The target was the EVE domain-containing protein of Giardia intestinalis.

Target sequence: MFSTSDALDMGADTQLSGIRTDLINAMNAKPRYILKTNANMVSFKDILKASEQDGSYMYAGITKPADRVLVSRLQLHDQALLIHSAPARMAGAHAIVEVAGRPQAYFDLSLRRQAHRVPLRYIRTLQRVIPLKLLVQVGRELEIELFSEKRRLTIDQITEAQFMALLKLEESREEVDDEATKPSDSSSHSDINY

Starting nanobody sequence: QLQLQESGPGLVKPSETLSLTCTVSGGSVTSGGYWWGWIRQPPGKGLEWIGDIYNRPYVHYNPSLENRVTISVDTSKNQFSLKLSSVTAADTAVYYCARTPLLGFSPLDFDVRGQGTLVTVSS

All structures and binding effects described here were predicted by computation, and none was measured in the laboratory.

The first candidate, G33N+L103F, had a lower estimated affinity than the starting nanobody, which remained the baseline. In CDR1, the backbone of G33 had hydrogen-bonded to target E141, while L103 in CDR3 had rested against target L142, A161 and Q162. The larger side chains may have crowded these helical surfaces, but the candidate could not be placed reliably, and neither edit could be blamed individually.

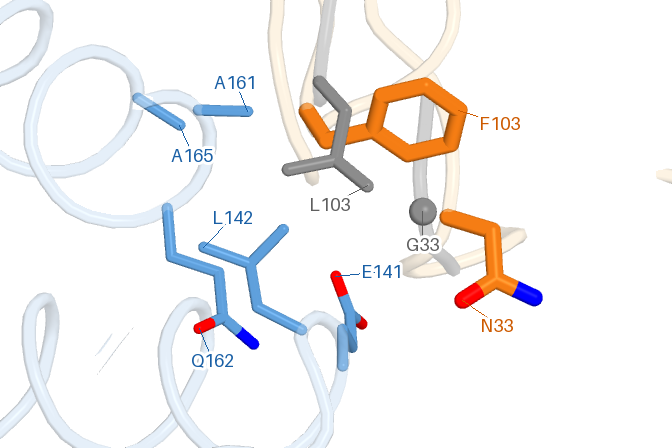
G33N+L103F laid onto the baseline pose near target E141, L142, A161 and Q162, with old side chains gray, new ones orange and target residues blue. Dashes in these pictures mark polar contacts in a single prediction; only those that persist from model to model count as bonds in the text.

For L103F+F105R, the predicted effect was a looser hold on the target. Phenylalanine again replaced the leucine beside target L142, A161 and Q162, and a charge was added at binder position 105, which had made no stable contact. No dependable pose emerged. Both candidates containing F103 were consistent with a preference for leucine, although neither isolated that edit.

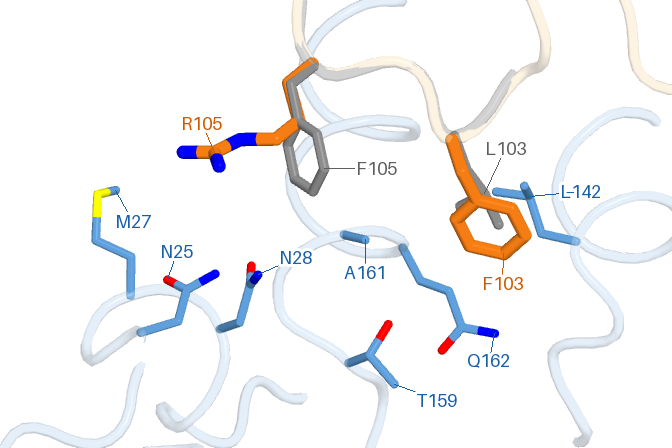
L103F+F105R laid onto the baseline pose, with target residues including N28, L142, A161 and Q162.

Given Y61R, the binder was expected to bind about as well as before, and the baseline was kept. In CDR2, Y61 had lain against target R173 and hydrogen-bonded to target E175. Arginine instead formed a salt bridge with E175, the pose shifted, and binder Y54 gained contact with target Q137. These gains may have roughly offset the loss of the tyrosine's contacts.

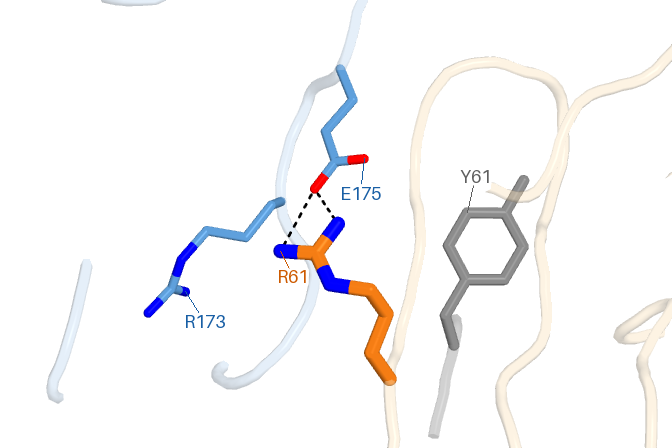
Y61R beside target R173 and E175.

The modelled grip of the L102D candidate was looser than that of the baseline. In CDR3, L102 had made a hydrophobic contact with target L142. The aspartate variant had no reliable pose, but a carboxylate would plausibly be a poor partner for that leucine, particularly next to the acidic target residue E141.

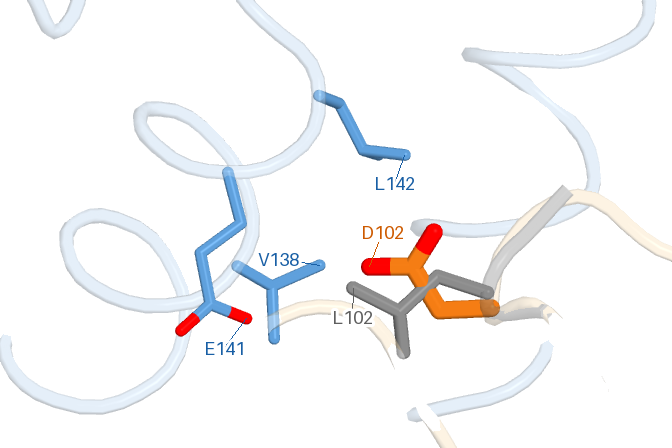
L102D laid onto the baseline pose near target V138, E141 and L142.

The affinity of G104D+F105Q was estimated to fall below the baseline's. The backbone of G104, in CDR3, had accepted a hydrogen bond from target K168, whereas F105 had no consistent partner. Although aspartate can pair with lysine, no trustworthy placement supported such a bridge. The loop may have needed the conformational freedom of glycine, but the two edits were not separated.

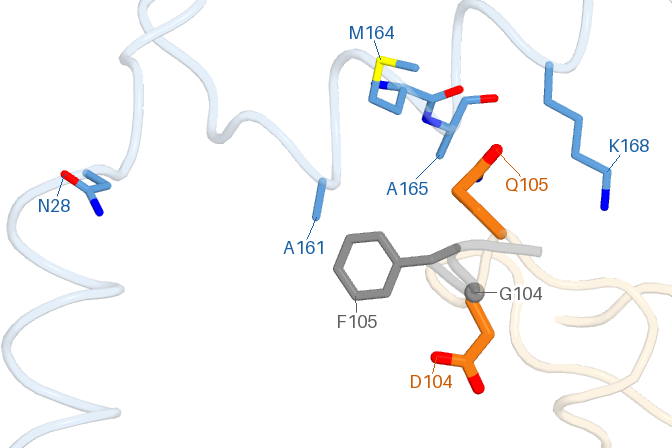
G104D+F105Q with target N28, A161, M164, A165 and K168.

The edits G33Y+H60Q loosened the computed hold on the target. In CDR2, H60 had contacted target K168, E171 and S172 and hydrogen-bonded to the backbones of K168 and S172. The new contacts could not be established. As with G33N, a side chain at binder position 33 might have disturbed its backbone bond to target E141, although the loss of the histidine could also have contributed.

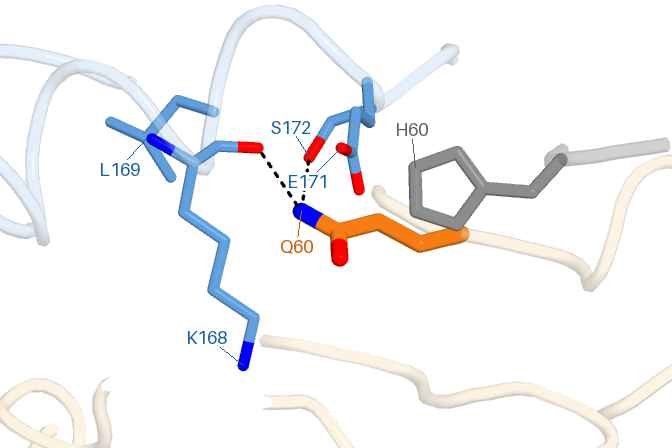
H60Q with target K168, L169, E171 and S172.

With W35F, the nanobody was predicted to bind worse. The CDR1 tryptophan had leaned on target L169, and the phenylalanine variant could not be positioned with confidence. This single edit suggested that aromatic character alone was insufficient, perhaps because the larger indole covered the target leucine more fully.

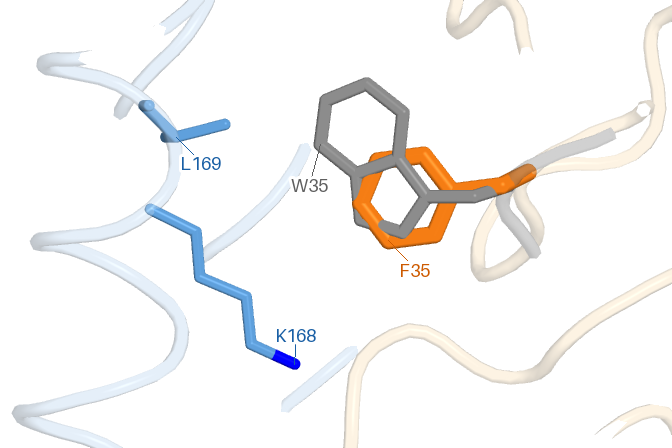
W35F beside target K168 and L169.

The Y61Q+L102A candidate had a weaker predicted grip than the baseline, and its pose was uncertain. It lacked both the ring that had met target R173 and most of the side chain that had reached target L142. Since Y61R had been tolerated, shortening L102 was the more plausible cause, though glutamine could not have supplied arginine's salt bridge.

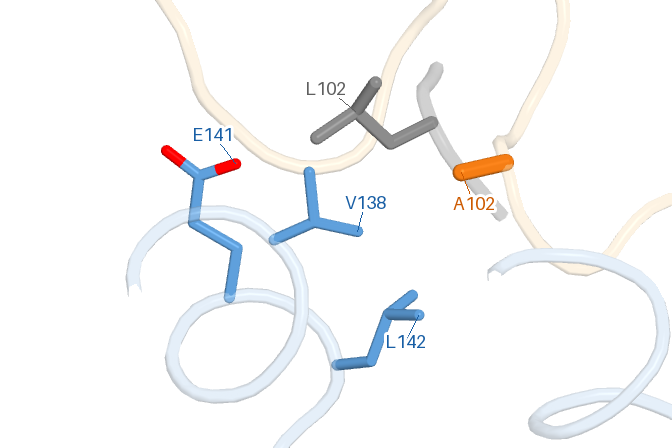
L102A with target V138, E141 and L142.

The estimated affinity of P57R was far higher, and this candidate became the baseline. In CDR2, P57 had sat against target E175 and shared a backbone-to-backbone hydrogen bond with it. Arginine kept that bond while lying along target E174 and forming a salt bridge to it. The pose also shifted, bringing binder Y54 against target Q137 and letting binder N55 hydrogen-bond to the same residue. Charge pairing with the acidic target loop, together with these added helix contacts, probably accounted for the gain.

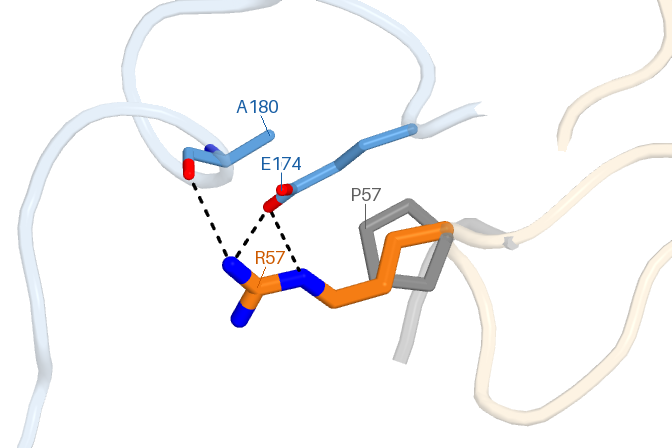
P57R near target E174 and A180, with the previous binder laid onto the new pose.

For G32R+L102V, the computed effect was a much looser hold than that of the new baseline. In CDR1, G32 had only grazed target E141. In a shifted pose, R32 pressed against E141, and V102 touched it too while retaining contact with target L142. The contacts did not explain so large a loss, and touching more of the target was evidently no guarantee of improvement.

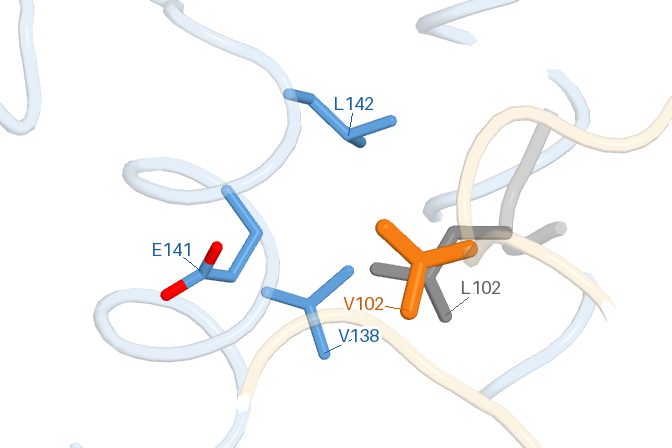
L102V with target V138, E141 and L142.

Given G32N+L108M, the binder was expected to bind less well. The pose moved, and binder N32 and L102 both came against target E141, while position 108 in CDR3 had no lasting contact before or after. Both replacements of G32 thus accompanied a shifted pose and a poorer outcome, hinting that glycine suited this spot, although neither was tested alone.

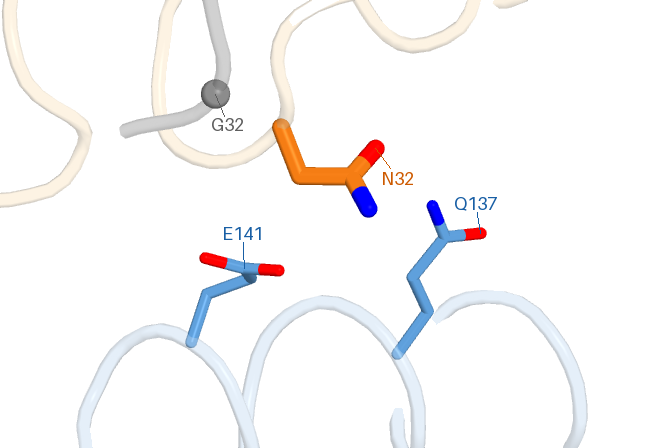
G32N beside target Q137 and E141.

The modelled grip of L102G+L108I was far looser than the baseline's, and no credible pose was obtained. Glycine removed the side chain that had engaged target L142, whereas the edit at binder position 108 was conservative and involved no stable contact. Loss of hydrophobic packing at position 102 was therefore the likelier explanation.

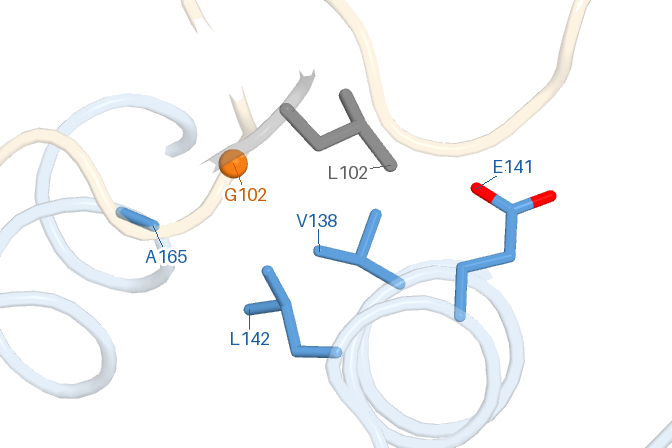
L102G with target V138, E141, L142 and A165.

The R56G+F105L candidate had a higher estimated affinity, and both edits joined P57R in the baseline. Neither position 56 in CDR2 nor position 105 in CDR3 touched the target consistently, before or after, so the contacts left the gain unexplained. Glycine might have eased the loop conformation beside binder R57, but neither edit could be credited separately.

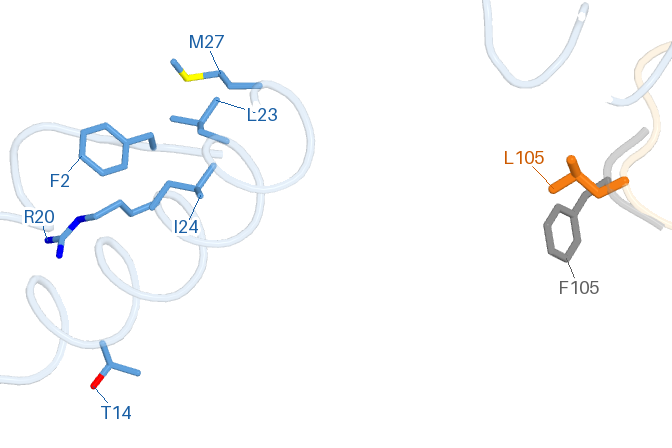
F105L with target F2, T14, R20, L23, I24 and M27.

The edits R57S+Y58R greatly loosened the predicted hold. In the baseline, R57 bridged to target E174 despite lying near the like charge of target K133, and Y58 rested on target L134 and E174. The candidate could not be placed reliably. Serine could not form the salt bridge, and an arginine one position along apparently did not compensate, perhaps because it replaced a ring well suited to L134.

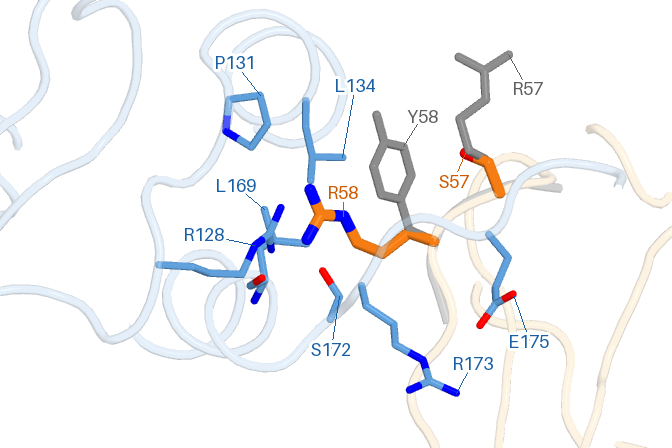
R57S+Y58R laid onto the baseline pose, with target residues including L134, L169, R173 and E175.

With L102Y, the nanobody was predicted to bind far worse. A bulky phenol replaced the leucine facing target L142, and the resulting pose was uncertain. Taken with the aspartate, alanine, valine and glycine variants, this suggested that the site favored leucine's particular size and shape as well as its nonpolar character.

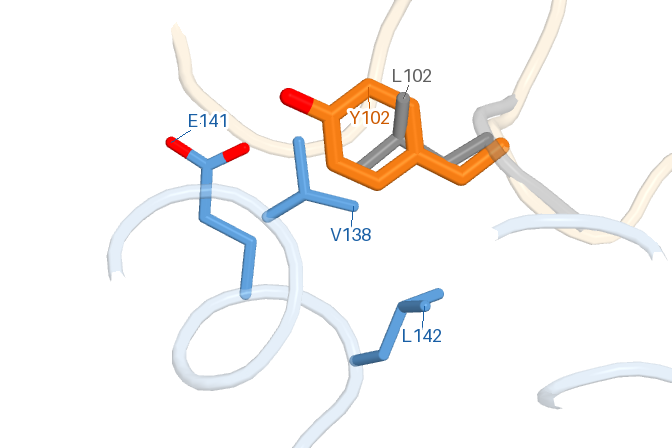
L102Y laid onto the baseline pose near target V138, E141 and L142.

The computed grip of V59T+H60I was tighter than before, and both CDR2 edits were retained. Like valine, T59 shared a backbone hydrogen bond with target R173 and contacted target E175, but it gave up packing against R173 and added a hydrogen bond to E175. I60 stayed against target K168, E171 and S172 without histidine's hydrogen bonds. Target R173 also lost its contact with binder Y61 and gained a salt bridge to E66 in the binder framework. The new polar pairings may have outweighed those lost, although the share of each edit was unresolved.

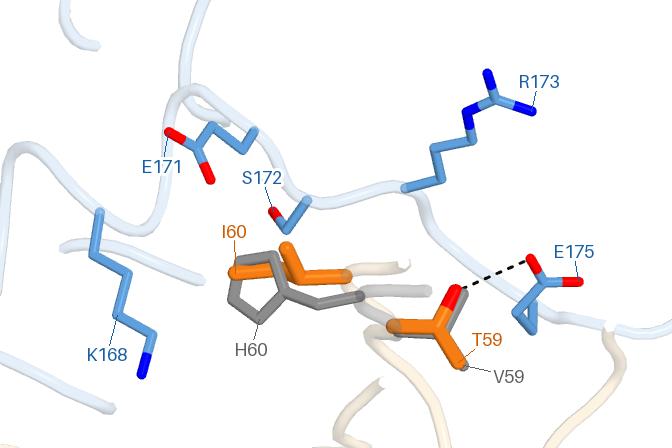
V59T+H60I with target K168, E171, S172, R173 and E175.

The best design overall carried R56G+P57R+V59T+H60I+F105L. Its interface was modelled with confidence, and its predicted binding was far better than that of the starting nanobody.

Final sequence: QLQLQESGPGLVKPSETLSLTCTVSGGSVTSGGYWWGWIRQPPGKGLEWIGDIYNGRYTIYNPSLENRVTISVDTSKNQFSLKLSSVTAADTAVYYCARTPLLGLSPLDFDVRGQGTLVTVSS

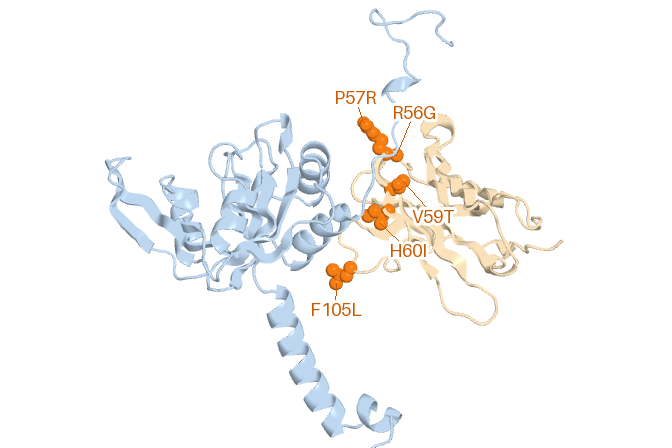
The final complex, with the target pale blue, the binder pale orange and side chains that differ from the start shown as orange spheres.

Taken together, the predictions favored a binder that met the target's charged loop with polar partners and its helices largely with hydrophobic ones. Along the loop, binder positions 57 and 59 made backbone bonds to target E175 and R173, respectively. Arginine at 57, paired with target E174, was the clearest single gain. Threonine at 59 and isoleucine at 60 were favored as a pair, with binder E66 bridging to target R173, and G56 with L105 helped without any stable contact. On the helices, the favored design set binder W35 against target K168 and L169, Y58 against target L134, and L102 and L103 against target L142. Binder Y54, which was never varied, spanned target L134, Q137, V138 and E141. It and G33 hydrogen-bonded to target E141, while binder N55 bonded to target Q137.

The predictions argued against shrinking binder W35 to phenylalanine or placing an acidic or bulky aromatic residue at position 102. Less directly, because those edits came in pairs, they also disfavored shortening L102, enlarging L103, replacing R57 and Y58 together, and adding side chains to the binder's glycines at 32, 33 and 104.